# Shaping a nanobody around a helical tryptophan

A tryptophan on one of the target's helices offers a binder a broad ring to lie against and a ring NH that can donate a hydrogen bond. Our target is a DUF1048 domain-containing protein from unclassified Bacillota, and our binder is a nanobody (VHH). All structures and binding effects here are computed estimates that only experiments could confirm.

Target sequence: MVEELMNRYWDMAMESGPDLEGFVKRAAAGEFGPVSRADITAFLREVEAITIANIETKASEGGVFARMKDEVIQETRAQINELIEKYGEM

Starting nanobody: EVQLVESGGGLVQPGGSLRLSCAASGGSSSNYAMGWFRQAPGKEREFVAAIRPSVGSTAYADSVKGRFTISADNSKNTAYLQMNSLKPEDTAVYYCAKKYIGGLDDWGQGTLVTVSS

Backbone model:
């Protein structure tokens, strides 16, 4: 299920831009078939991990982004935790 | 720093073909997609096609389905856009992008494609 959610989210993000909460709302509403709150949590943790890895890669390239790395990571974690509270478990 | 260099643009007659290339240099591996976007004068940039090189999955705008094909060569960090059956409405600056799931995309400088009779 997580891989299927990830593939669907990639398609949306590539075509119309990232809207993670909108996507999770659609998943929770059953638009992609039966999706448990545990599945949503696992999906969100994977998105978090990928996003943080990309932030670290970009920061290692230097520039303005390197100075903001920790703030951007903290904001990412906060966004993911909020969505898990709303739509996931734990 | 990731640098994206587009090539292959030019002037072509309606019904003709062009192949765009986007060579990426720099950056380390991550989950990403390579994509093409285009912008005609006075219009907003619009999605054309994208590929996720790690799994080979592709996506296309409805206006180009059946005419355009995106592909990737991972050994060269290069994405290609084969454009067939070109129409005047395909005239635009075509931008290559390296897209990440969380944003922070990298963009090329663009290559001009002109389709004119």
């Amino acid at each position: 299920m997580v891989e299927e959610l990830m593939n669907r989210y990639w398609d949306m993000a590539m075509e119309s831009g990232p809207d993670l909460e909108g996507f999770v709302k659609r998943a929770a509403a059953g638009e992609f078939g039966p999706v448990s709150r545990a599945d949503i949590t696992a999906f969100l943790r994977e998105v978090e991990a990928i996003t943080i890895a990309n932030i670290e890669t970009k920061a290692s390239e230097g520039g303005v982004f390197a100075r903001m790395k920790d703030e951007v990571i903290q904001e990412t974690r906060a966004q993911i935790n909020e969505l898990i509270e709303k739509y996931g478990e734990m | 720093e990731v640098q994206l260099v587009e090539s292959g643009g030019g002037l072509v007659q309606p019904g003709g073909s062009l192949r765009l290339s986007c060579a990426a240099s720099g950056g380390s591996s991550s989950n990403y997609a390579m994509g093409w976007f285009r912008q005609a004068p006075g219009k907003e940039r619009e999605f054309v096609a994208a590929i996720r090189p790690s799994v080979g999955s592709t996506a296309y705008a409805d206006s180009v389905k059946g005419r355009f094909t995106i592909s990737a060569d991972n050994s060269k960090n290069t994405a290609y856009l084969q454009m067939n059956s070109l129409k005047p409405e395909d005239t635009a600056v075509y931008y290559c992008a390296k897209k990440y799931i969380g944003g922070l995309d990298d963009w090329g400088q663009g290559t001009l494609v002109t389709v004119s009779s």

Numbering is sequential along each chain and follows no antibody scheme. Each design alters the binder and is compared with the baseline, the best design up to that point.

## Design 1: S28T

S28T is predicted to make no real difference to binding. Ser28 in CDR1 only grazes the target's Thr57, and threonine does the same. Its extra methyl group seems to find little to do here, and the baseline stays.

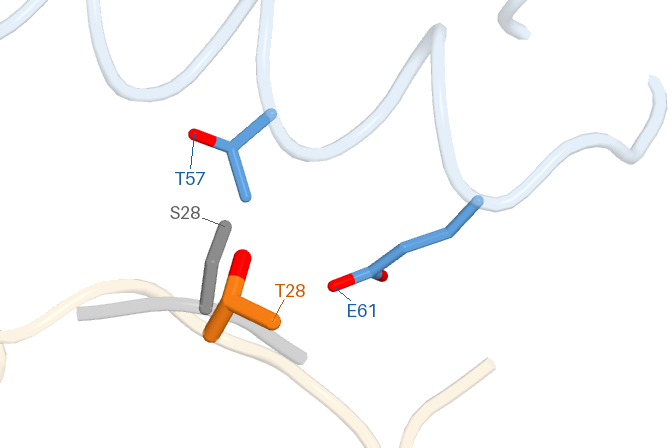
S28T near the target's Thr57 and Glu61, with the old side chain gray, the new one orange and target residues blue. Throughout, dashed lines are the polar contacts of just the one model drawn; the text follows the consensus of the predictions, so the two can differ.

## Design 2: R52Q

Adding R52Q to the binder should weaken binding. Arg52 in CDR2 hydrogen-bonds to the target's Asn7 and lies against Trp10 and Met14. With glutamine, no reliable complex emerges. The shorter, neutral side chain probably cannot do both jobs, so Arg52 stays.

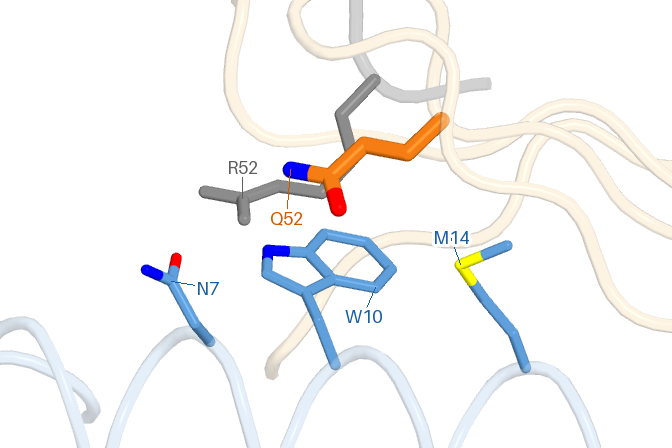
R52Q beside the target's Asn7, Trp10 and Met14.

## Design 3: D105K

With D105K, the binder is expected to grip the target less well. Asp105 in CDR3 just brushes the target's Lys58, and the variant's placement is uncertain. So faint a contact explains little, though a positive charge may be unwelcome near that lysine. We keep aspartate.

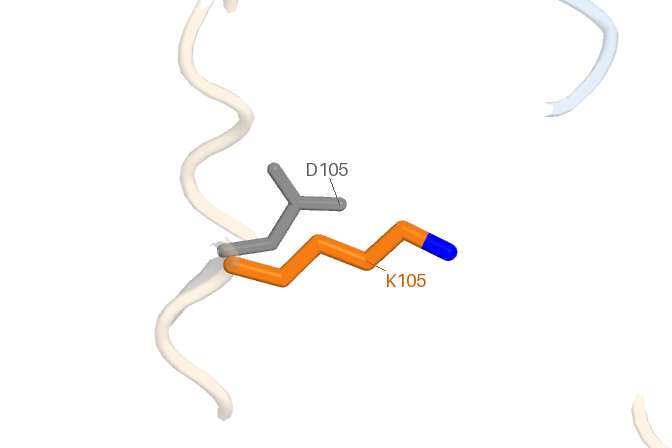
D105K, with no target residue near enough to be drawn.

## Design 4: I101F

For target binding, I101F presumably leaves the binder inferior to the baseline. Ile101 in CDR3 nestles among the target's Tyr9, Trp10 and Ile50, whereas the phenylalanine variant cannot be placed with confidence. Both side chains are hydrophobic, which suggests that the larger, flat ring is a poor fit. Ile101 remains.

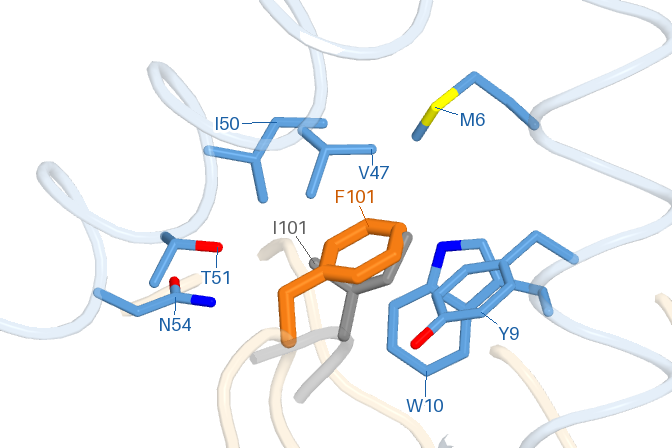
I101F among target residues including Tyr9, Trp10 and Ile50.

## Design 5: A33R

Swap in A33R and the predicted result is a weaker binder. Ala33 in CDR1 rests against the target's Trp10 and Met14. Arginine yields no dependable complex, plausibly because a long, charged side chain crowds a spot suited to a methyl group. We keep alanine.

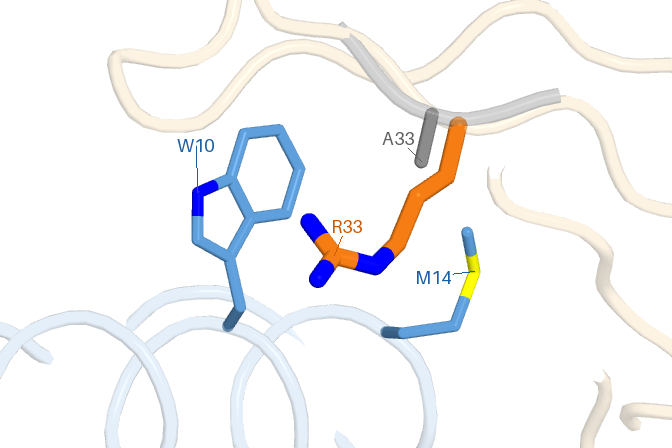
A33R facing the target's Trp10 and Met14.

## Design 6: R52K

R52K makes the modelled binding weaker. Lysine preserves the charge of Arg52, yet the binding arrangement becomes uncertain, as it does with glutamine. Charge alone seems insufficient. Arginine's flat guanidinium group may be what lets it bond to the target's Asn7 while resting on Trp10 and Met14, and it stays.

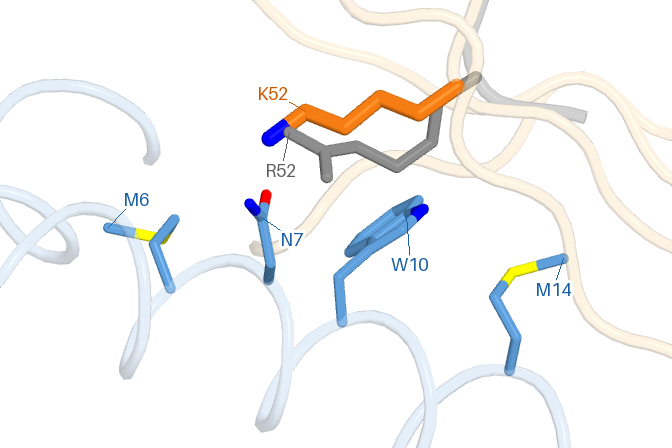
R52K beside the target's Met6, Asn7, Trp10 and Met14.

## Design 7: L104V

Introducing L104V should loosen binding. Leu104 in CDR3 touches the target's Lys58 and Phe65, and its backbone hydrogen-bonds to Lys58. The valine variant has no trustworthy placement. Being shorter and branched next to the backbone, valine may lose reach or distort the loop. Leu104 is retained.

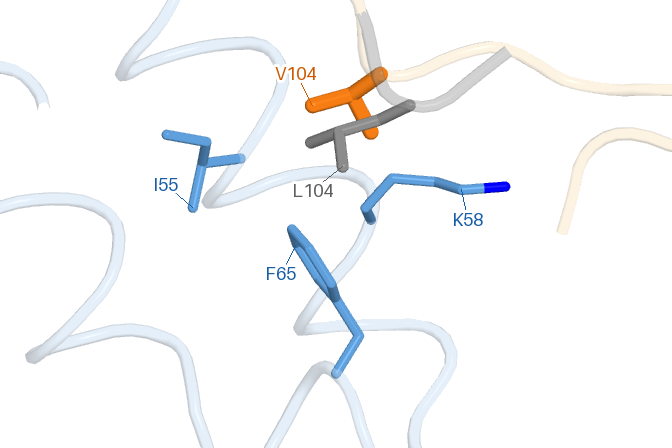
L104V near the target's Ile55, Lys58 and Phe65.

## Design 8: G102L

With G102L, the binder is predicted to grip the target better. Gly102 in CDR3 hardly meets the target's Thr51, but leucine settles against Leu20, Val47 and Thr51. Covering this largely nonpolar patch is the likely benefit.

Other binder residues adjust too. Ile101 gains contact with Val47 and a backbone hydrogen bond to Tyr9, and the backbone of Val2 bonds to Glu61, while Leu104 stops leaning on Lys58. This design becomes the baseline.

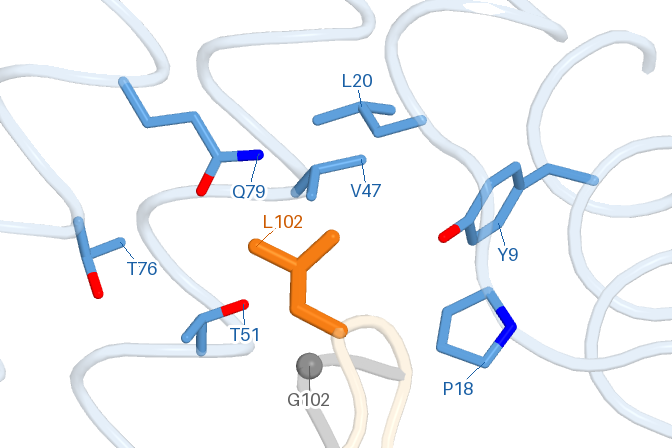
G102L among target residues including Leu20, Val47 and Thr51.

## Design 9: I101Y

I101Y presumably makes the binder far inferior to the baseline. Ile101 is now surrounded by the target's Met6, Tyr9, Trp10, Val47 and Ile50, and tyrosine gives no credible complex. Together with the phenylalanine result, this points to a space too confined for an aromatic ring. Isoleucine stays.

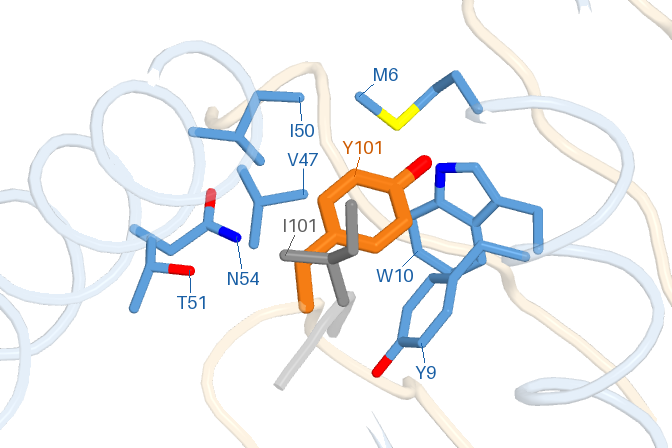
I101Y laid onto the earlier design's pose, among target residues including Met6, Tyr9, Trp10, Val47 and Ile50.

## Design 10: K99R

Swap in K99R and the binder ends up stronger in the prediction. Lys99 in CDR3 simply rests on the target's Met14, whereas arginine hydrogen-bonds to the backbone of Met14 and Glu15. Carbonyls near a helix end often lack partners, and a guanidinium group can serve neighboring ones at once, which probably explains the gain. Arg99 joins the baseline.

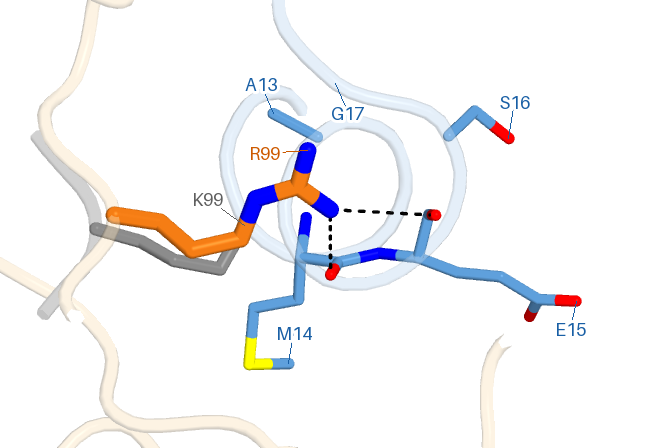
K99R beside the target's Ala13, Met14, Glu15, Ser16 and Gly17.

## Design 11: L102P

L102P is computed to make binding much weaker. The fit of Leu102 against the target's Leu20, Val47 and Thr51 gives way to an uncertain complex. Proline has less reach, lacks a backbone NH and restricts the chain, so it may spoil both the packing and the shape of CDR3. We keep leucine.

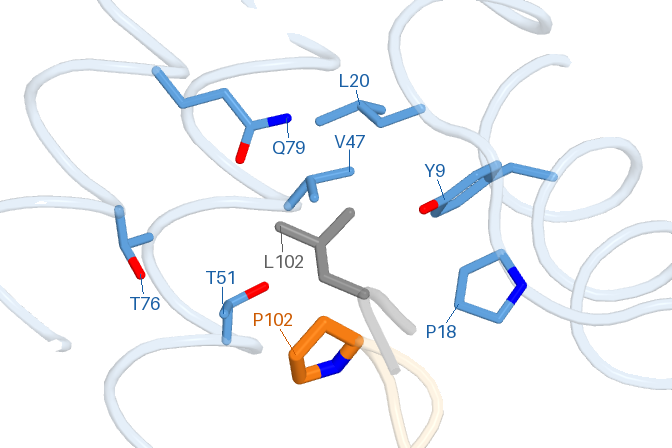
L102P among target residues including Leu20, Val47 and Thr51.

## Design 12: G26Y

Adding G26Y should leave binding about the same. Gly26 in CDR1 only skims the target's Glu61. Tyrosine lies against Thr57 and Glu61, but the binder's Gly27 loses its backbone hydrogen bond to Glu61. Gain and loss may cancel, and the baseline is unchanged.

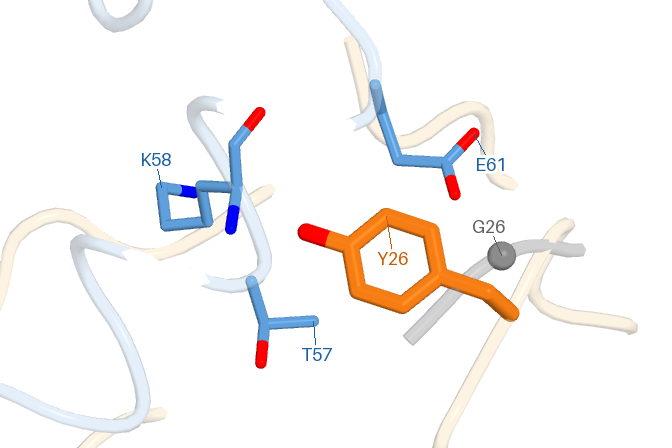
G26Y beside the target's Thr57, Lys58 and Glu61.

## Design 13: L102R

With L102R, the modelled grip on the target worsens. Arginine keeps leucine's contacts with the target's Leu20, Val47 and Thr51 and adds a hydrogen bond to Gln79. Meanwhile, the binder's Arg99 trades its bond to the Glu15 backbone for one to Ala13. Placing a charge in a mostly nonpolar patch probably costs more than the new bond repays, so Leu102 stays.

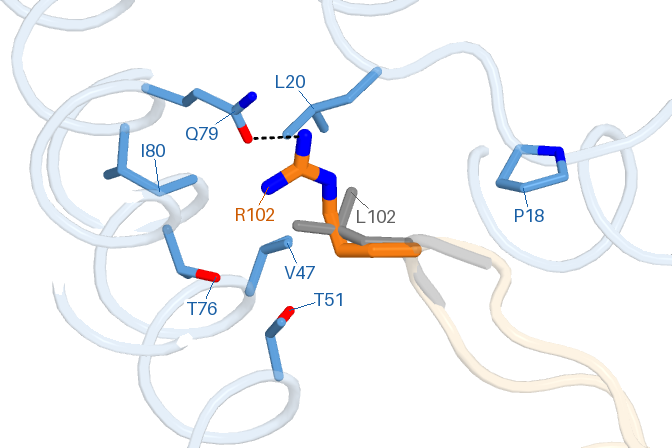
L102R among target residues including Leu20, Val47, Thr51 and Gln79.

## Design 14: Y100D

Y100D is expected to leave the binder far inferior to the baseline. Tyr100 in CDR3 lies against the target's Asn54, and with aspartate the complex is poorly defined. A small, charged side chain likely cannot replace the ring's broad surface, even with the target's Lys58 nearby. Tyrosine remains.

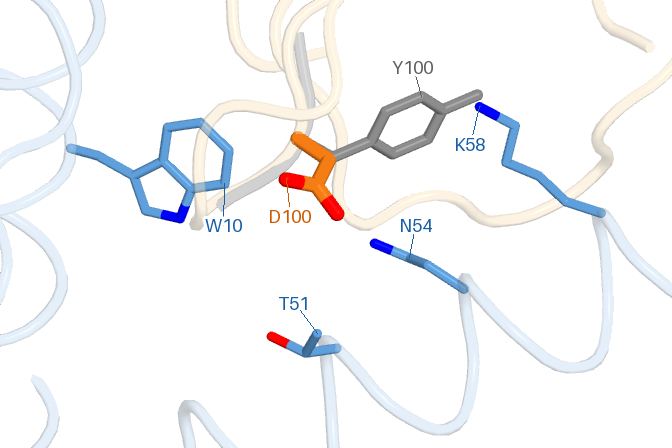
Y100D near the target's Trp10, Thr51, Asn54 and Lys58.

## Design 15: R99W

Swap in R99W and we expect a much weaker binder. Arg99 bonds to the backbone of the target's Met14 and Glu15, while the tryptophan variant finds no convincing placement. A rigid, bulky ring presumably cannot follow the path that flexible lysine or arginine takes. We keep Arg99.

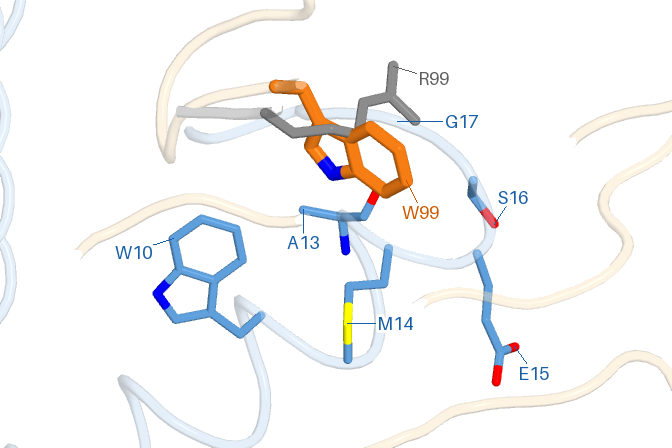
R99W near target residues including Trp10, Met14 and Glu15.

## Design 16: Y32I

Y32I makes the predicted binding stronger. At this CDR1 position, tyrosine and isoleucine alike make only glancing contact with the target's Trp10. The binder even loses hydrogen bonds, from the Val2 backbone to Glu61 and from Ser29 to Asn54. The contacts do not explain the improvement, but Ile32 enters the baseline.

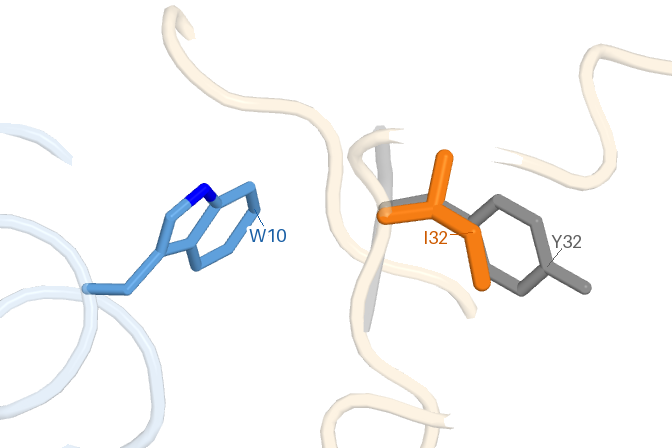
Y32I near the target's Trp10.

## Design 17: N31D

Adding N31D should tighten binding. Asn31 in CDR1 rests on the target's Ile50. Aspartate keeps that contact and also touches and hydrogen-bonds to Trp10. A carboxylate is a good acceptor for the ring NH, a plausible source of the gain.

Elsewhere in the binder, Val2 settles against Lys58 and Glu61, and Ser25 bonds to Glu61. Gly27 loses its backbone bond to Glu61, and Ile101 its contact with Ile50. Asp31 is carried forward.

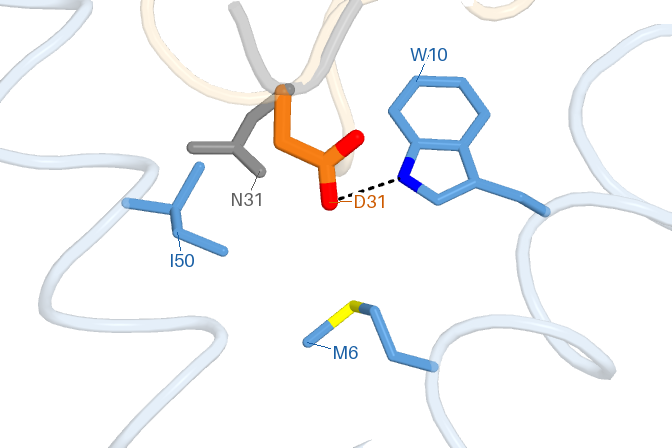
N31D beside the target's Met6, Trp10 and Ile50.

## Design 18: S30T

With S30T, the binder is predicted to grip the target about as well as before. Threonine preserves the backbone hydrogen bond from this CDR1 position to the target's Asn54 and adds contact with Ile50, which the binder's Ile101 also touches again. The extra packing apparently counts for little, and Ser30 stays.

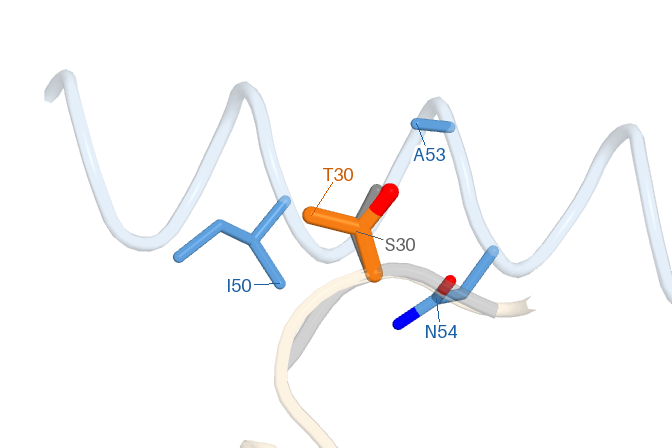
S30T beside the target's Ile50, Ala53 and Asn54.

## The resulting binder

The best design overall is Design 17, carrying N31D+Y32I+K99R+G102L. It is predicted to bind far better than the starting nanobody, with a confidently modelled interface.

Final sequence: EVQLVESGGGLVQPGGSLRLSCAASGGSSSDIAMGWFRQAPGKEREFVAAIRPSVGSTAYADSVKGRFTISADNSKNTAYLQMNSLKPEDTAVYYCAKRYILGLDDWGQGTLVTVSS

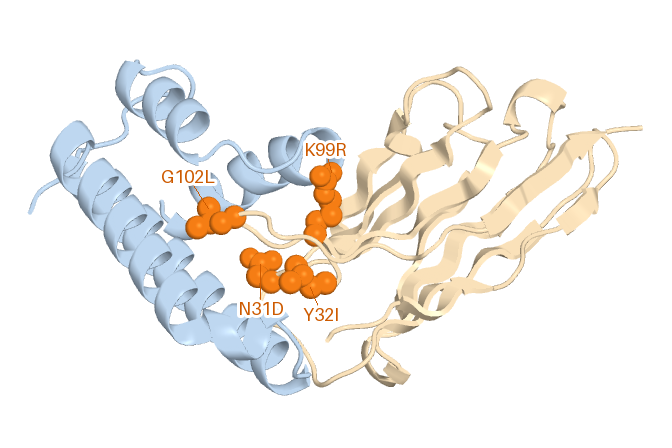
The whole final complex, with the target pale blue, the binder pale orange and side chains that differ from the start as orange spheres.

## What this target wants

Around the target's Trp10, the predictions favor a hydrogen-bond acceptor at binder position 31 (aspartate), a small side chain at 33 (alanine), and arginine at 52, which also reaches Asn7.

In CDR3, they favor arginine at 99 for the backbone of the target's Met14 and Glu15, and tyrosine at 100 against Asn54 and Lys58. Branched aliphatic side chains suit the nonpolar surface: isoleucine at 101 beside Tyr9 and Trp10, and leucine at 102 against Leu20, Val47 and Thr51. The binder's Leu104 and Asp106 hold the target's Lys58 through a backbone hydrogen bond and a salt bridge, respectively. Isoleucine is preferred to tyrosine at 32, for unclear reasons.

The predictions argue against aromatic rings at binder positions 99 and 101, proline or arginine at 102, arginine at 33, glutamine or lysine at 52, aspartate at 100, valine at 104 and lysine at 105. The added bulk tried at 26, 28 and 30 brings no clear benefit.